A tyrosine projecting from a Cys-Pro-Tyr-Cys motif marks the site addressed here, on a glutaredoxin domain-containing protein from Candidatus Comchoanobacteraceae. The binder is a helical miniprotein of 71 residues. Nothing was measured at the bench: all structures and outcomes are computed predictions.

Target sequence: MSVKIVLYSKSHCPYCVYAANLLNDLNLSFEEVKLKNDYEAIQALVERTGMRTLPQIFINDQLIGGYDDLKGLHDSGELSKMVS

Starting binder: DEVEDELDRLVMEILERMYDRLSSRERRRIQEFYFGEDFVFDEVRELLRRGDRRAARRFFLRAMREYLRRR

Here is the predicted structure of the unmutated complex.
Amino acid sequence: MSVKIVLYSKSHCPYCVYAANLLNDLNLSFEEVKLKNDYEAIQALVERTGMRTLPQIFINDQLIGGYDDLKGLHDSGELSKMVS
Amino acid sequence: DEVEDELDRLVMEILERMYDRLSSRERRRIQEFYFGEDFVFDEVRELLRRGDRRAARRFFLRAMREYLRRR
């Protein structure tokens, strides 16, 4: 039984690195979708989510938000409940 | 490649030094800066390709600070 985590990221994105590191530190498997510097792919993500920042993180197909949102869920103990 | 690796190190070092001093607004603005300021990254790559790491760092910091000051 496993949780599905998807991290949308790009190169040269420090907050993307922080999010991946947090997930790795927690031994949580995730799919990383690296966006090319392709305007079309980026705009499609923005239209889907309403966010113009990276990373964008989904857990079981639900948008969690970015790094600060993931970190907040972790710090509160809520992330542990979501992935168990 | 070496230039892309050096760019990664530069952006990580700069944010790491600033992160704890940034407001919530500034953190969001910086995420937008990394998301969309391609011309800044292109110029930094050029400077790094020339081997002028000090100029690259100085340019990036100036561009980021200017972005944070804009509305």
């Amino acid at each position: 039984m496993s949780v599905k985590i998807v991290l949308y990221s790009k190169s040269h994105c420090p907050y993307c690195v922080y999010a991946a590191n947090l997930l790795n530190d927690l031994n949580l498997s995730f799919e990383e979708v690296k966006l090319k510097n392709d305007y079309e792919a980026i705009q499609a993500l923005v239209e889907r989510t309403g966010m113009r920042t990276l990373p964008q993180i989904f857990i079981n197909d639900q948008l969690i938000g970015g790094y600060d949102d993931l970190k907040g869920l972790h710090d509160s103990g809520e992330l542990s409940k979501m992935v168990s | 490649d070496e230039v892309e690796d050096e760019l990664d190190r530069l952006v990580m070092e700069i944010l790491e030094r600033m992160y704890d001093r940034l407001s919530s607004r500034e953190r969001r603005r910086i995420q937008e800066f990394y998301f969309g300021e391609d011309f800044v990254f292109d110029e930094v790559r050029e400077l790094l390709r020339r081997g002028d790491r000090r100029a690259a760092r100085r340019f990036f910091l100036r561009a980021m600070r200017e972005y944070l000051r804009r509305r």

Binder helix 1 lies along the target's H12, P14 and Y18. Helix 2 runs past target Y15 and sets binder F35 against target I42, V46, R52, T53 and L54. Substitutions are always in the binder, and each trial is compared with the template, the best design up to that point.

Trial 1 makes Q31->H in helix 2, where the glutamine lies against target Y15 and T53. The variant is predicted to bind more weakly. It has no reliable placement on the target, so its contacts cannot explain the result, though a rigid ring may fit less easily than a flexible amide.

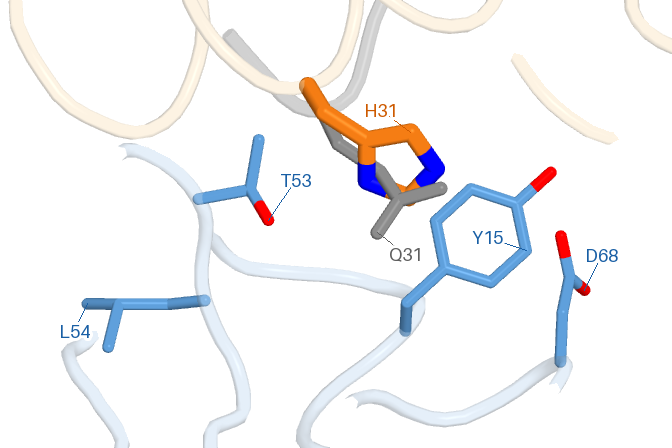
Q31->H beside target Y15, T53, L54 and D68, with the old side chain in gray, the new one in orange and target residues in blue. The close-ups each come from a single predicted structure, whose polar contacts are dashed; the text goes by what most predictions agree on, which may be fewer bonds.

Trial 2 combines E4->D + E32->M. E4, in helix 1, rests on target H12 and hydrogen-bonds to it, while E32, in helix 2, only grazes target R52 and T53. Predicted binding is essentially unchanged. D4 gives up the hydrogen bond but forms a salt bridge with target K36, and binder D8 gains a bond to the H12 backbone, so the changes may offset each other. M32 stays peripheral.

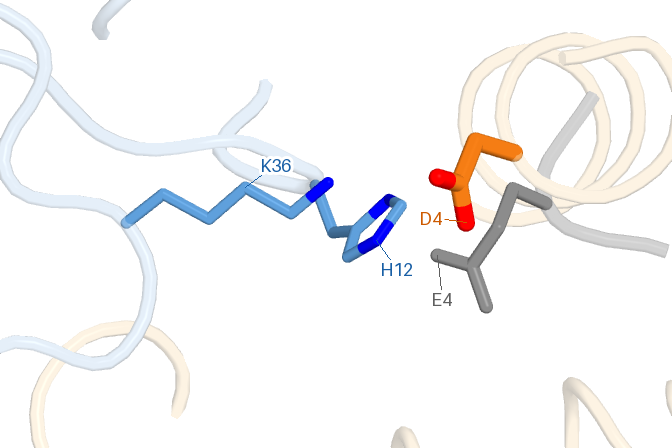
E4->D with target H12 and K36.

Trial 3 reverses a charge in helix 2 with R27->E, at an arginine that just brushes target Y15. The modelled interaction stays about level, and the template is kept. E27 lies more fully against Y15, but charge here seems to matter little in the starting design.

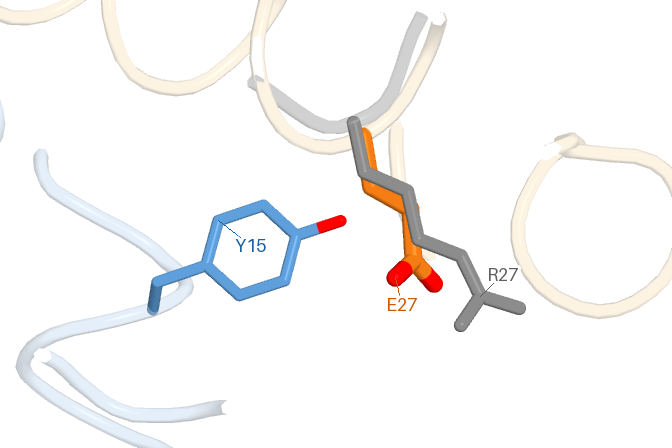
R27->E next to target Y15.

Trial 4 alters helix 1 with E4->D + E16->F + M18->I. Binder E4 bonds to target H12, E16 skims target Y18, and M18 makes no lasting contact. The result is a predicted loss, with no dependable binding mode. Since D4 is tolerated in trial 2, the other substitutions are the likelier causes, but neither is isolated.

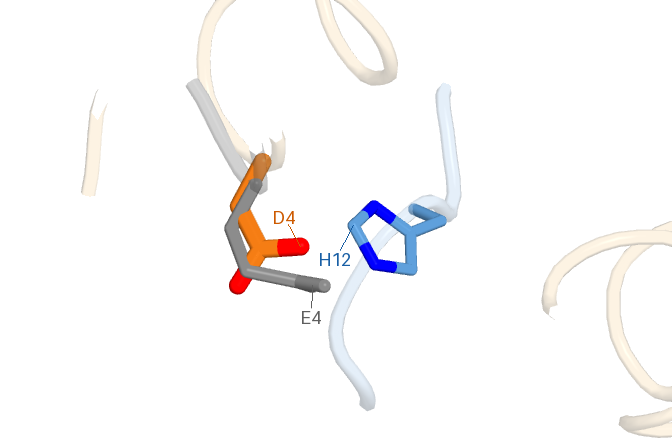
E4->D near target H12.

Trial 5 introduces Y34->W + F35->W + F41->N. In helix 2, Y34 covers target P14 and bonds through its backbone to target K10, and F35 fills the patch around target I42 and L54. F41, in helix 3, leans on target H12. Together they are predicted to weaken binding, and the complex becomes uncertain. The larger rings may crowd the site, or asparagine may cover H12 poorly.

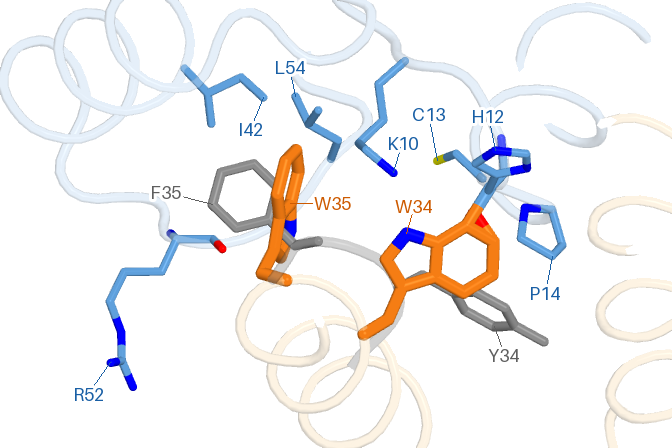
F35->W and Y34->W among target K10, H12, C13, P14, I42, R52 and L54.

Trial 6 tests M12->H + Q31->R + F39->E. Binder M12, in helix 1, spans target P14, V17 and Y18, Q31 meets target Y15 and T53, and F39, in helix 3, has no regular partner on the target. The modelled interaction gets weaker. No trustworthy arrangement emerges, so the cause is unresolved, although exchanging hydrophobic side chains for polar ones could disturb either the interface or the binder's fold.

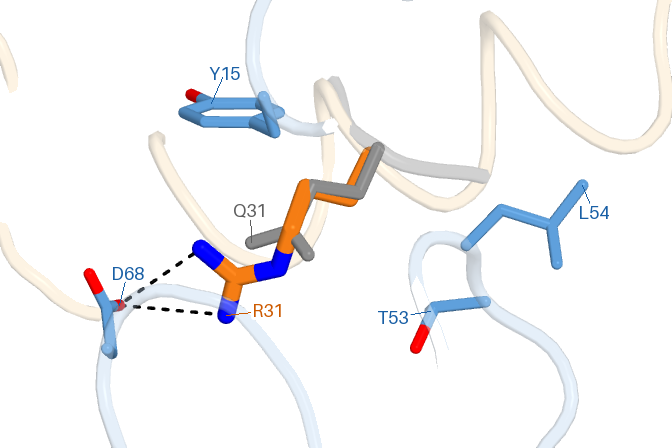
Q31->R with target Y15, T53, L54 and D68.

Trial 7 pairs E32->Y + Y34->G, replacing a glutamate at the fringe of target R52 and T53 and the tyrosine over target P14. This design is predicted to bind more weakly, and its position on the target is unclear. Glycine removes the ring and tends to destabilize helices, which makes it a plausible but unproven cause.

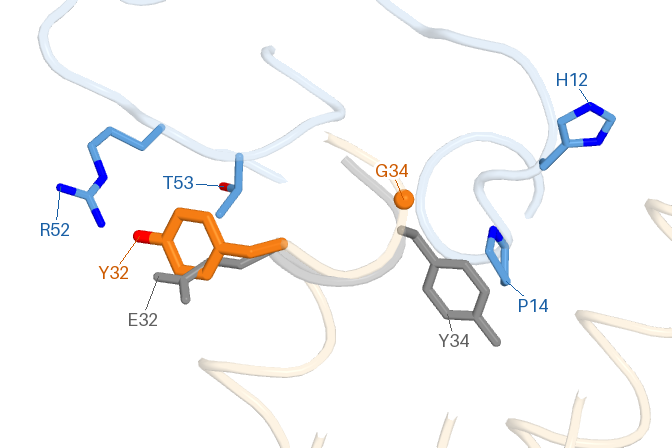
Y34->G and E32->Y near target H12, P14, R52 and T53.

Trial 8 makes L15->H in helix 1, where the leucine sits among target P14, Y15 and Y18. A large predicted gain follows, and this becomes the template. Binder H15 keeps those contacts and adds a hydrogen bond to Y18. Elsewhere in the binder, Y34 now touches target Y15, the R27 backbone bonds to that tyrosine, and D8 bonds to the target H12 backbone. A flat, polar ring probably suits this setting because it can both pack against proline and tyrosine and engage a hydroxyl.

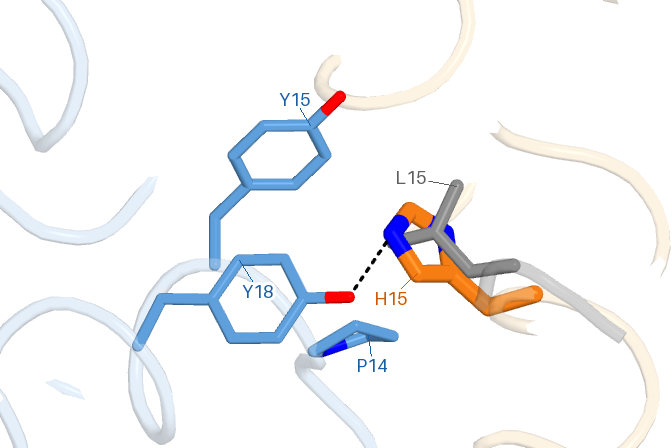
L15->H among target P14, Y15 and Y18.

Trial 9 applies Q31->H to the new template, in which the glutamine still contacts target Y15 and T53. The modelled interaction weakens. H31 touches the same residues, but binder H15 loses its bond to target Y18, and binder Y19 and R27 lose their links to target Y15. The ring appears to unsettle its neighbours around that tyrosine.

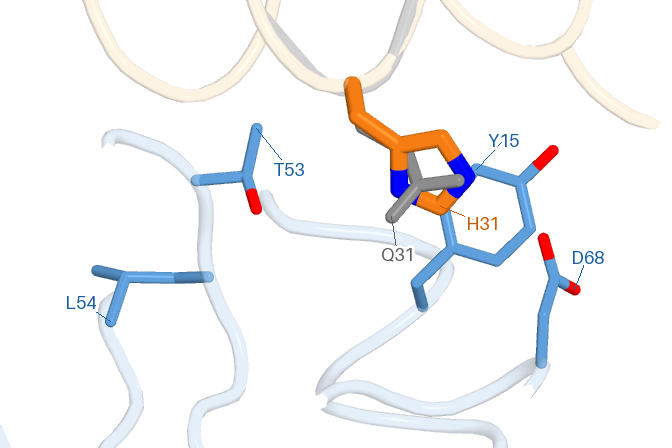
Q31->H against target Y15, T53, L54 and D68.

Trial 10 makes E4->D + L7->N + D8->Y. All three helix 1 residues contact target H12, with E4 and D8 supplying hydrogen bonds. The variant is predicted to bind much more weakly. D4 scarcely reaches H12, N7 remains against it, and Y8 moves to target V17. Binder H15 loses its bond to target Y18, while target K10 trades binder Y34 for F35 and D38. Loss of the polar hold on H12 is a likely reason, though no single substitution can be blamed.

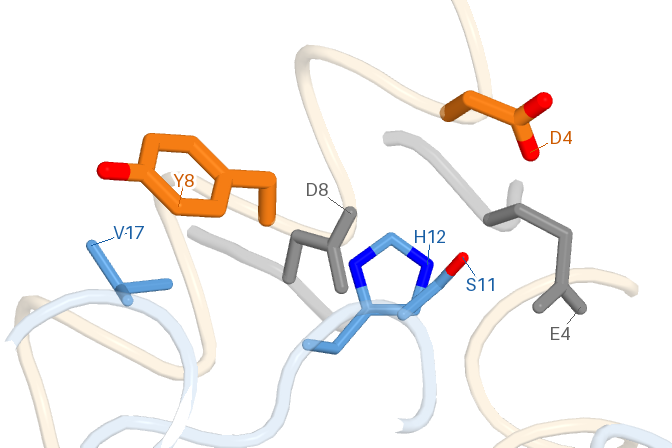
D8->Y and E4->D with target S11, H12 and V17.

Trial 11 isolates Y34->W, at the tyrosine that now covers target P14 and Y15 and bonds through its backbone to target K10. The predicted loss is large. W34 retains P14 and K10 but leaves Y15, and binder F35 comes away from target V46. The bulkier indole probably keeps helix 2 from seating closely, and it may have contributed in trial 5 too.

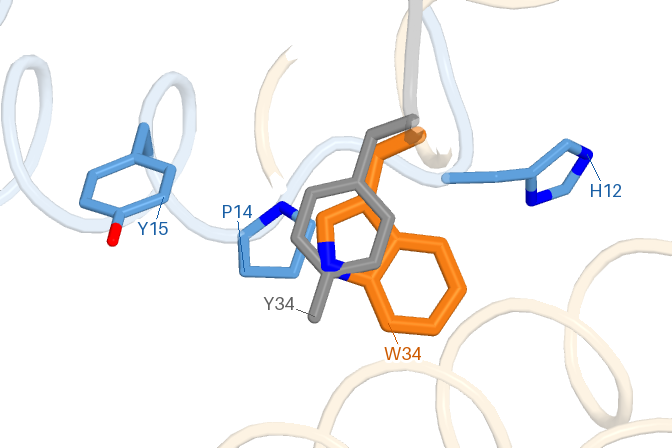
Y34->W beside target H12, P14 and Y15.

Trial 12 joins Y19->R + I30->L. Y19, in helix 1, lies on target Y15, which I30, in helix 2, only brushes. The pair is predicted to strengthen binding and is carried forward. R19 lies against target Y18, L30 makes no consistent contact, and binder R27 exchanges its backbone bond to Y15 for packing on that ring and a salt bridge with target D68. Removing the binder's tyrosine may make room for R27. Binder H15 loses its bond to Y18, which suggests that its value goes beyond that bond.

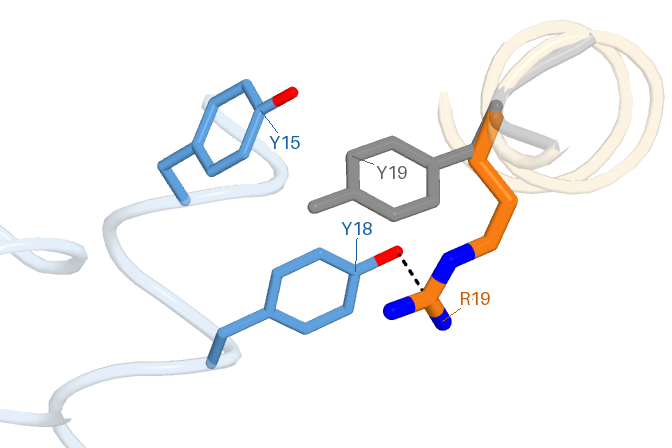
Y19->R near target Y15 and Y18.

Trial 13 brings together E4->D + M12->F + G36->E. Binder E4 bonds to target H12, M12 touches target P14 and V17, and G36, in helix 2, has no stable contact. The modelled interaction gets stronger, and all three enter the template. D4 rests on H12 without the bond, F12 keeps only P14, and E36 forms a salt bridge with target R52. Helix 2 appears to settle in: L30 reaches target Y15, Y34 reaches target C13, and Q31 pairs backbone to backbone with target L54. The D8 bond to the H12 backbone and the Y34 bond to K10 are lost. The new charge pair is a plausible contributor, but credit cannot be apportioned.

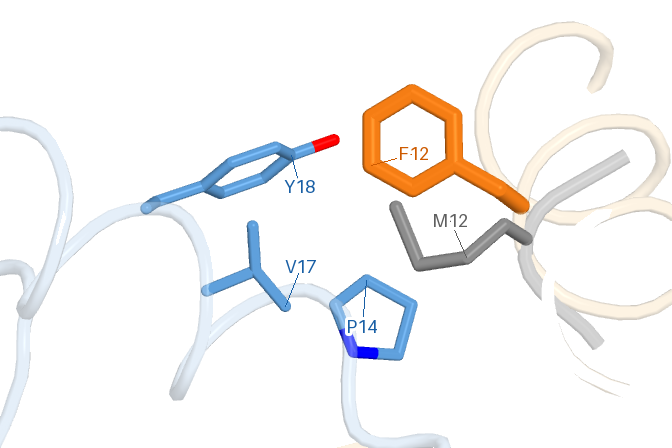
M12->F with target P14, V17 and Y18.

Trial 14 makes Q31->H + F41->L. Q31 now contacts target Y15, T53 and L54, and F41 leans on target H12. Predicted binding is much weaker. L41 still touches H12, and H31 gains a hydrogen bond to target D68 but loses the backbone pairing with L54. Binder R27 leaves both D68 and Y15, and L30 also leaves Y15, so the new bond seems a poor exchange.

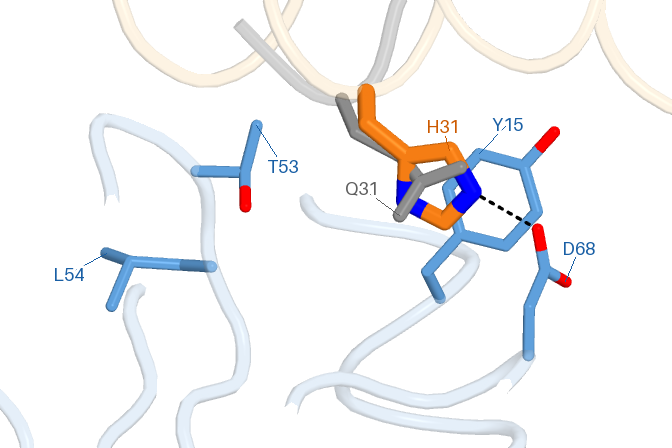
Q31->H among target Y15, T53, L54 and D68.

Trial 15 makes Q31->H alone, replacing the same glutamine against target Y15, T53 and L54. This too is a large predicted loss, so the histidine needs no help from L41. H31 again bonds to target D68, while the L54 pairing and the R27 contacts with D68 and Y15 disappear. As in trial 9, the ring seems to disturb the arrangement around Y15.

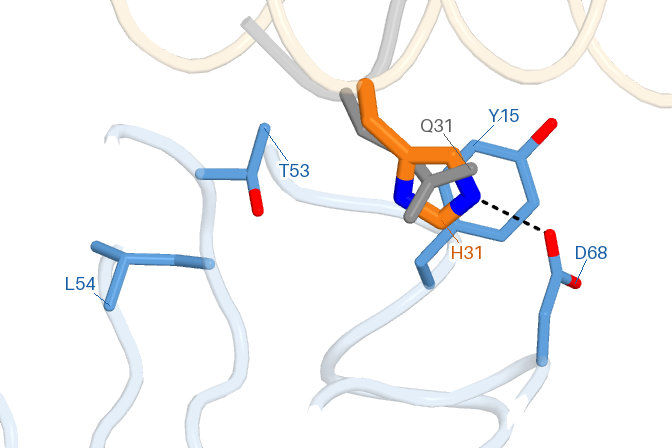
Q31->H and the surrounding target Y15, T53, L54 and D68.

Trial 16 combines E37->S + F41->L + F60->Y. Only F41 has a steady contact, with target H12; E37 sits in a loop and F60 in helix 4. Predicted binding holds about even, and the template stands. L41 stays on H12, and S37 and Y60 remain off the target. Binder D38 and D42 lose target K36, and R45 loses its bond to H12, so the contacts do not explain the even result.

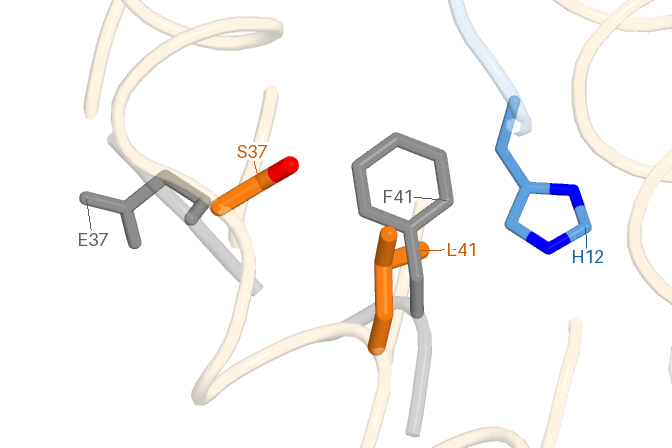
F41->L and E37->S with target H12.

Trial 17 makes F41->L by itself, removing the aromatic ring from target H12. The variant is predicted to bind more weakly. L41 hardly reaches H12, and binder D38 and D42 again lose target K36. Phenylalanine may position helix 3 better, although trial 16 shows that leucine's predicted cost depends on the accompanying substitutions.

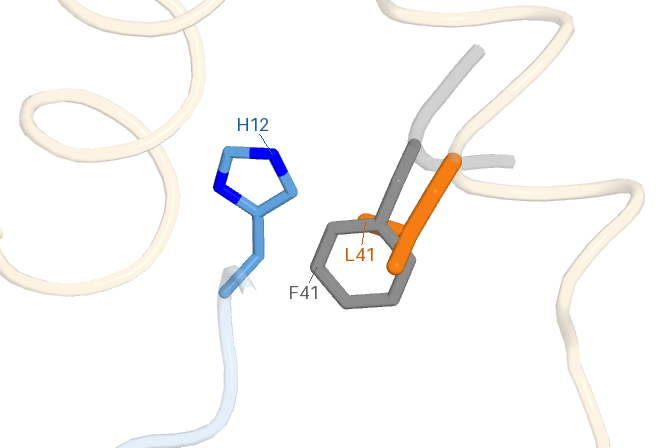
F41->L next to target H12.

The best design comes from trial 13 and carries E4->D + M12->F + L15->H + Y19->R + I30->L + G36->E. Its interface is modelled with confidence, and it is predicted to bind much more tightly than the starting binder.

Final binder: DEVDDELDRLVFEIHERMRDRLSSRERRRLQEFYFEEDFVFDEVRELLRRGDRRAARRFFLRAMREYLRRR

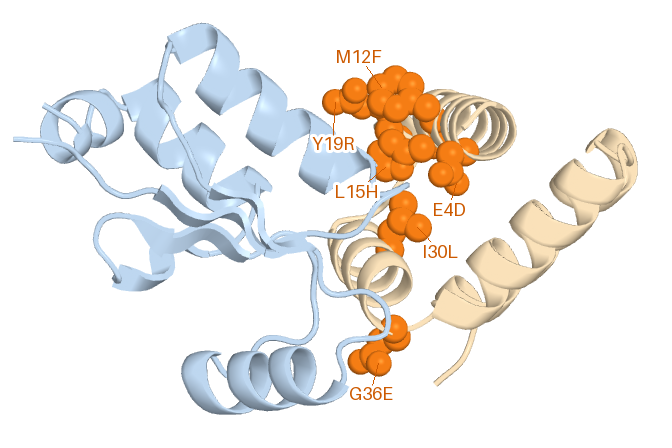
The whole final complex, with the target in pale blue, the binder in pale orange and side chains that differ from the start as orange spheres.

The predictions favor a binder that closely surrounds target P14, Y15 and Y18. Histidine at binder position 15 gives the clearest single predicted gain, with V11 and F12 beside it on P14, and E16 and R19 bonding to Y18. In helix 2, they favor glutamine at 31, whose backbone pairs with target L54, and tyrosine at 34, over target C13, P14 and Y15. F35 covers the patch around target I42, V46 and L54, though it is never varied alone. Target H12 is best served in these models by an aspartate at binder position 8 for hydrogen bonding, with L7 and the ring of F41 packed alongside.

At the rim, the favored design has complementary charges: binder R27 meets target D68, E36 meets R52, D38 meets K10 and D42 meets K36, though no pair is shown to be essential. The predictions argue against histidine at binder position 31 and tryptophan at 34, against replacing the helix 1 residues around target H12 all at once, and, less consistently, against leucine at 41.